Client: The target is a bacterial resolvase/invertase-type recombinase catalytic domain-containing protein, possibly just one domain of it, and the binder is a nanobody.

Target: MIKYFIYARKSTDSEDRQVLSIQSQITECREFAQKEGLIVVDEFQEAKTAKSPGRPIFNRMIELIEQGKAEGIIA

Starting design: EVQLVESGGGVVQPGGSLRLSCAASGFTISDYDMYWYRQAAGIERELIAAITSGGGTRYVDSVKGRFTISRDNSENTMYLQMNSLRAEDTGLYYCARETPPRPGERAFRLLIWGQGTLVTVSS

The predicted pose of the binder on its target:
Amino acid sequence: MIKYFIYARKSTDSEDRQVLSIQSQITECREFAQKEGLIVVDEFQEAKTAKSPGRPIFNRMIELIEQGKAEGIIA
Amino acid sequence: EVQLVESGGGVVQPGGSLRLSCAASGFTISDYDMYWYRQAAGIERELIAAITSGGGTRYVDSVKGRFTISRDNSENTMYLQMNSLRAEDTGLYYCARETPPRPGERAFRLLIWGQGTLVTVSS
């Protein structure tokens, strides 16, 4: 059984008014997973900021995948 | 269809050697970075060796000098030569391929795993 994480991120200080809110992104990903029969084992969210280097939540998610906790990502 | 099949595991005494194989189908092994991971009981799966598409190799300190990753592109197979085996090397050994996400993909498998092959080092 292929296990997936959901990952949503918020664009901040940016201009792109078309980016969905975190909750809307998560809802879309859950609906996609249900429609496609994908197994979701956890959900992650991250706010992109100009002051924070990198993506610490995304990087943690990658570490968990390398540990075998999941195999794929829905975004 | 992309598949990875590990083989070559078994029971061996401390100080012994084993050679693991990872047969790949559905893709050309030399086009991707390839990895060996292992998982002992009660421990999360850990990276132990890597070979890049360009042939560069890397190892974690605990296996460096004892394990050698290699590949045979004509057989589309990756290998792990394990020498000077220790009891702490006991575990399930997986090969993996990294798959970068493609633009527009909503769901993608970042790592593709084989089924694993069991290595038991016991006296």

How does the nanobody sit?

Consultant: Every structure and change in binding here is computed, not measured. Numbering is sequential along each chain, not by an antibody scheme. The binder's CDR3 loop runs along the target's C-terminal strand, with R106, F108 and L110 making backbone hydrogen bonds to target A75, I73 and E71. Framework residues Y37, E44 and R45 rest against target residues E66 to G68.

Client: Binder A107 touches target F32. If we swap in A107F, does the binder hold on any differently?

Consultant: Yes, it is predicted to lose hold. No reliable pose emerges, so it is only an inference that the ring is too bulky.

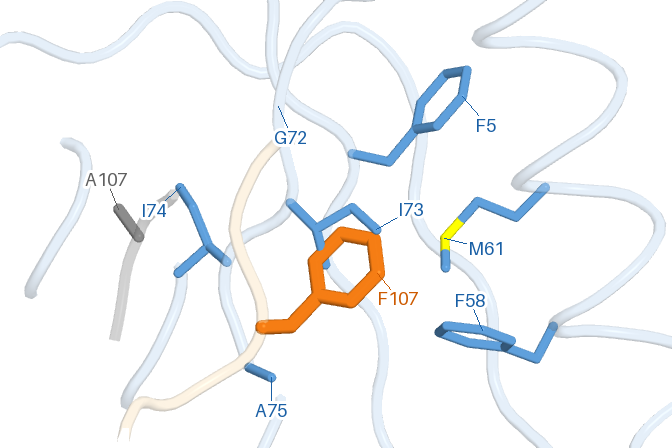
A107F overlaid on the earlier pose near target F58, I73 and I74, with the old side chain gray, the new one orange and target residues blue. Dashes in these pictures mark polar contacts in a single prediction; some don't hold up in repeat predictions, and the text doesn't count them.

Client: P101, in CDR3, has no stable target contact. Tell me plainly whether P101W helps or harms.

Consultant: Neither, really, in the prediction. Tryptophan finds no lasting partner either, and the starting sequence remains the working design.

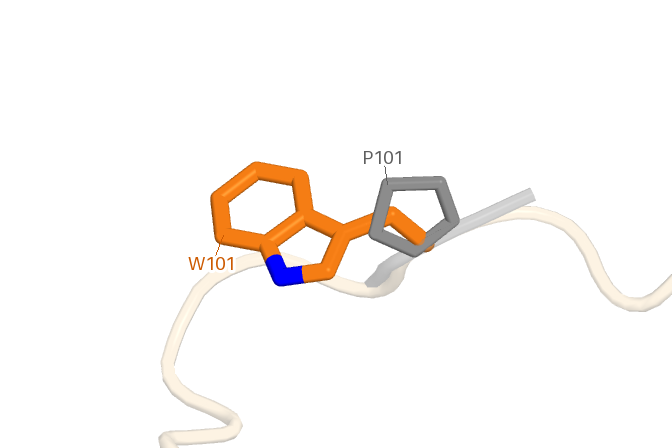
P101W, with no target residue near enough to draw.

Client: E98, also in CDR3, makes no consistent contact. Is the E98F variant worse at binding than the working design?

Consultant: No, it is predicted to be better, and E98F is kept. F98 lies against target I62 and E66, probably covering that helix with a nonpolar ring while removing a negative charge near E66. Binder Y35 gains contact with E66, Y37 bonds to its backbone, and P101 reaches target F58, while binder E44 and R45 lose their packing.

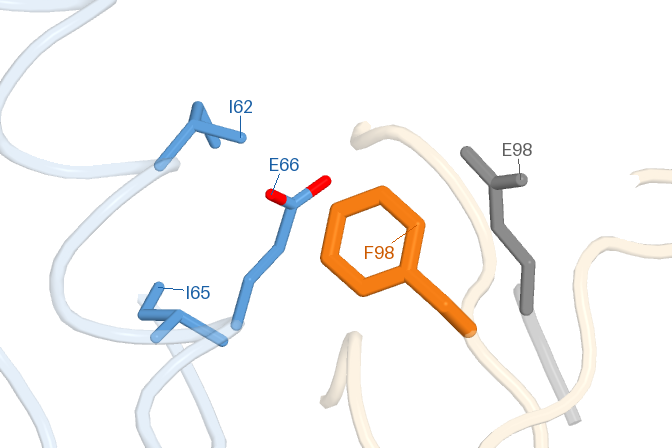
E98F beside target I62, I65 and E66.

Client: Binder R106 forms a salt bridge with target E28, touches F32 and I74, and hydrogen-bonds to A75. Where does R106I land relative to the working design?

Consultant: Below it in predicted binding. Isoleucine keeps F32 and the backbone pairing with A75, but loses E28, I74 and the other A75 bond. Arginine's charge and reach both seem useful.

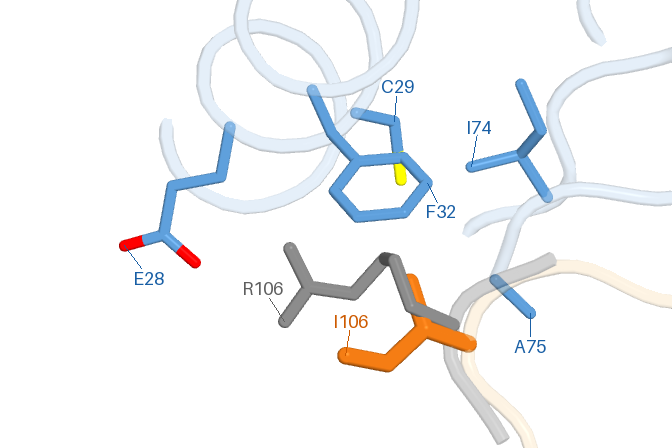
R106I with target E28, F32, I74 and A75.

Client: Binder L110 nestles against target I65, G72 and I73 and pairs with the E71 backbone. Would L110K strengthen the grip?

Consultant: No, it greatly weakens the modelled grip. There is no dependable pose, but burying a charge among nonpolar side chains is likely costly.

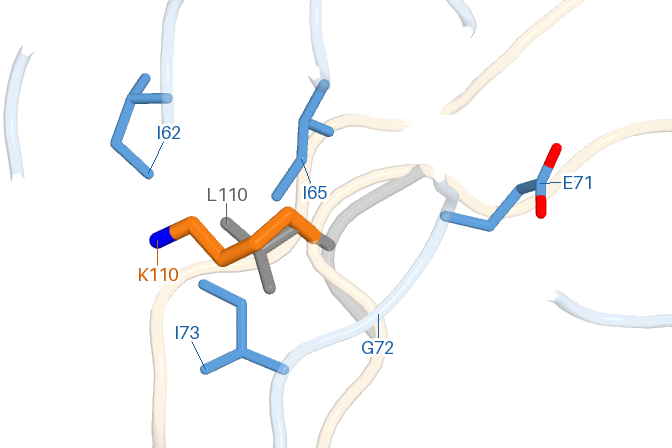
L110K among target I62, I65 and I73.

Client: Binder F98 covers target I62 and E66. With F98H, does the binder hold on any differently?

Consultant: Yes, its computed hold is weaker. Histidine makes no stable contact, and the contacts that binder Y35, Y37 and P101 gained with F98 disappear, though a few starting contacts return. A smaller, more polar ring apparently suits this helix less.

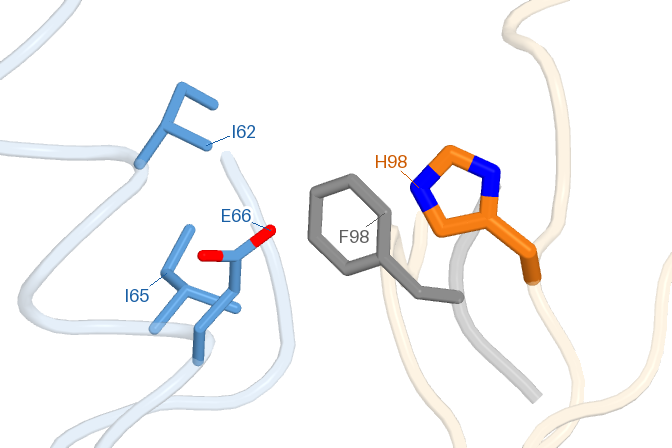
F98H beside target I62, I65 and E66.

Client: Binder P101 now touches target F58 and I62. Does P101W help or harm in this setting?

Consultant: It helps predicted binding greatly and joins the working design. W101 meets target F58 and I73, and binder A107 picks up target Y4. The same swap is neutral without E98F, so F98 probably settles the loop where a broad ring can reach this hydrophobic patch.

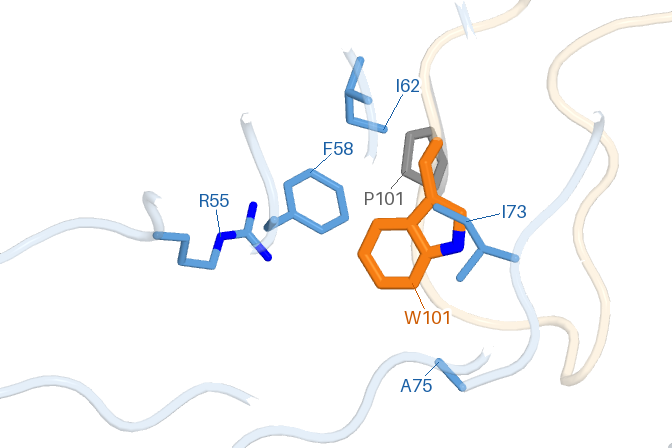
P101W with target F58, I62 and I73.

Client: Y35, in CDR1, leans on target E66. Is the Y35F variant a worse binder than the working design?

Consultant: No, it is predicted to be equivalent, and tyrosine stays. Phenylalanine keeps the E66 contact, suggesting that the hydroxyl adds little.

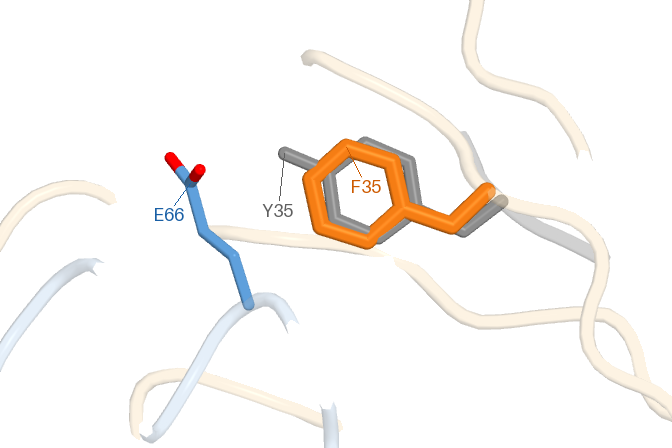
Y35F next to target E66.

Client: Binder L111 touches target I65 and E71 and bonds to the E71 backbone. Where does L111F land?

Consultant: Far below the working design, as modelled. F111 keeps I65 and the backbone bond but packs against E66 instead of E71. Despite new contacts elsewhere, binder Y35 loses target E66, Y37 loses its bond there, and binder E44 loses a salt bridge to target K69. The larger ring may push these neighbours out of position.

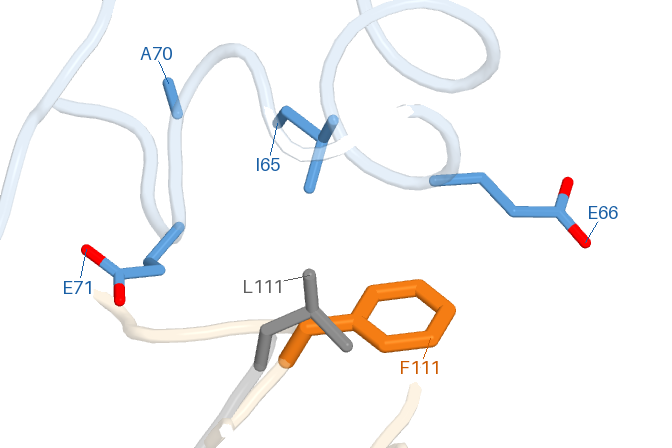
L111F among target I65, E66, A70 and E71.

Client: Binder A107 now rests on target Y4. Would A107I strengthen the grip?

Consultant: No, the expected grip is much weaker. Isoleucine keeps Y4 and adds target L38, but binder R106 loses target I74. Together with A107F, this suggests room for only a small side chain.

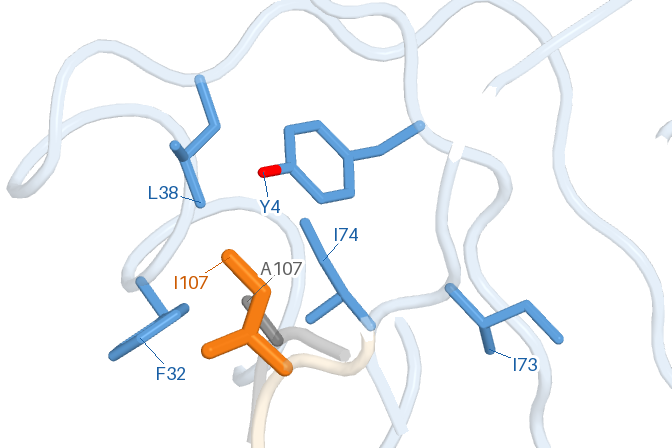
A107I near target Y4, F32, L38 and I74.

Client: Back to binder Y35, against target E66. If we swap in Y35Q, does the hold change?

Consultant: Yes, it loosens in the prediction. Glutamine has no steady partner, binder Y37 loses its bond to E66, and binder F98 and L111 lose packing against target E66 and E71, respectively. Since phenylalanine is tolerated, an aromatic ring probably supports this cluster.

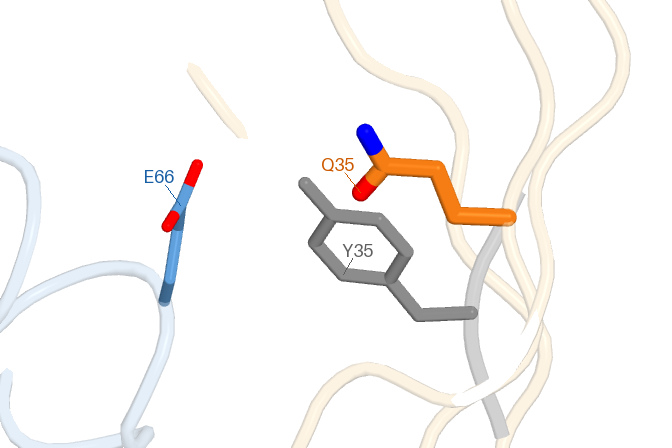
Y35Q next to target E66.

Client: Does L111D help or harm, given that the binder's leucine sits against target I65 and E71?

Consultant: It harms predicted binding severely. No trustworthy pose results, but aspartate would plausibly uncover I65 and put a negative charge near target E71.

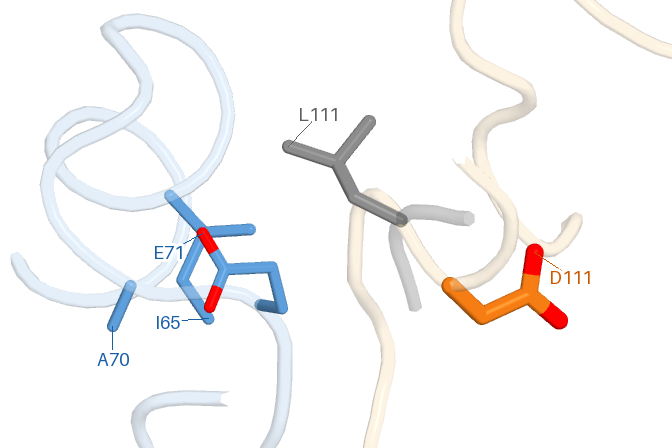
L111D overlaid on the earlier pose, with target I65, A70 and E71.

Client: Binder L110 contacts target I65, G72 and I73. Is the L110N variant worse than the working design?

Consultant: Yes, its computed binding is far worse. Asparagine retains I65, I73 and the backbone bond to target E71, but not G72, while binder A107 and W113 lose target Y4 and G68. As with lysine, a polar group seems a poor substitute for leucine here, even without a charge.

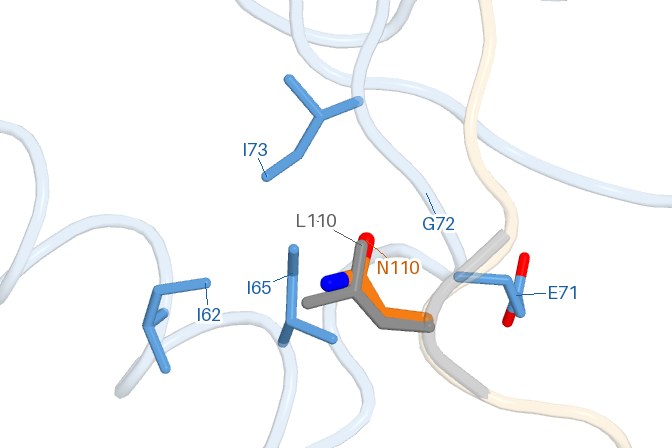
L110N among target I65, E71, G72 and I73.

Client: R106D replaces the binder arginine that bridges to target E28 and touches F32, I74 and A75. Where does that variant land?

Consultant: Far below the working design in the prediction, with no convincing pose. Aspartate would likely repel E28, which fits a heavier penalty than for neutral isoleucine.

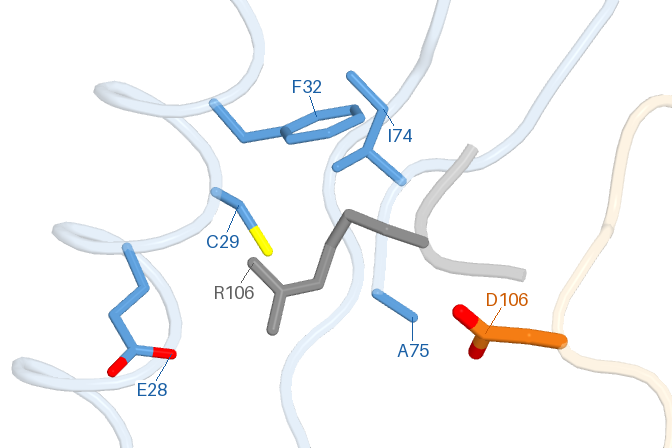
R106D overlaid on the earlier pose, with target E28, F32, I74 and A75.

Client: Binder R109 lies against target I2 and E71. Would R109Y tighten the grip?

Consultant: No, it sharply weakens the predicted grip. Tyrosine touches the same two residues, so the contacts don't explain the drop. Losing a positive charge near E71 is one possibility.

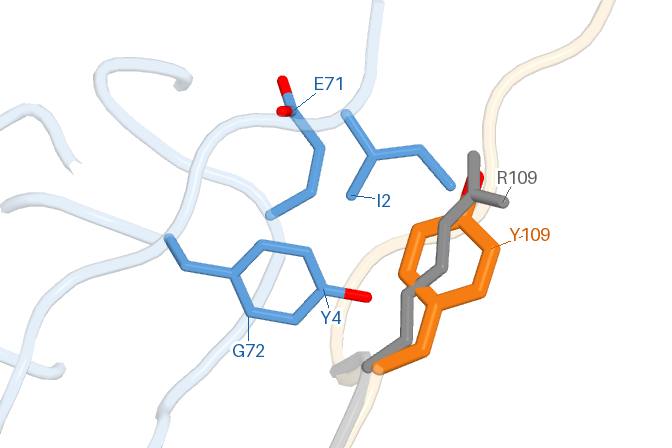
R109Y with target I2, Y4, E71 and G72.

Client: Binder F108 pairs its backbone with target I73. Does F108H make the binder hold on any differently?

Consultant: Yes, it is expected to hold less well. The backbone bond survives, but binder A107 loses target Y4. Phenylalanine may help shape the loop, though the contacts give little evidence.

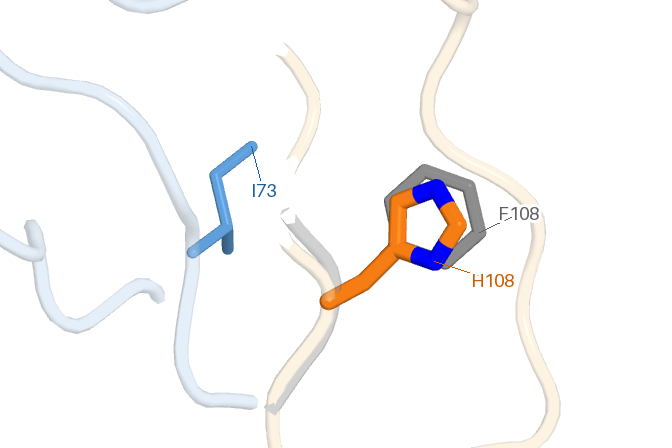
F108H beside target I73.

Client: Which design comes out best overall?

Consultant: The E98F/P101W variant, which has a confidently modelled interface and is predicted to bind far better than the start.

Final design: EVQLVESGGGVVQPGGSLRLSCAASGFTISDYDMYWYRQAAGIERELIAAITSGGGTRYVDSVKGRFTISRDNSENTMYLQMNSLRAEDTGLYYCARFTPWRPGERAFRLLIWGQGTLVTVSS

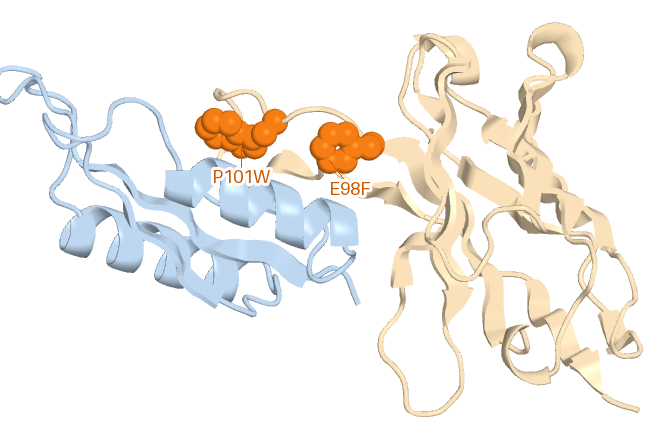
The final complex, with the target pale blue, the binder pale orange and the E98F/P101W side chains as orange spheres.

Client: So what does this target want from a binder?

Consultant: The predictions favor a CDR3 that pairs its backbone with target E71, I73 and A75. Along that stretch of the binder, they prefer a long, positive R106 facing target E28, a small A107, phenylalanine at 108, arginine at 109, and leucines at 110 and 111 against target I65.

They also favor aromatic rings alongside it: binder F98 and either tyrosine or phenylalanine at 35 against target E66, and binder W101 on target F58 and I73. That tryptophan pays off only once F98 is present.

They argue against extra bulk at binder positions 107 and 111, acids at 106 and 111, giving up either arginine, and polar replacements for leucine 110 or the rings at 35, 98 and 108.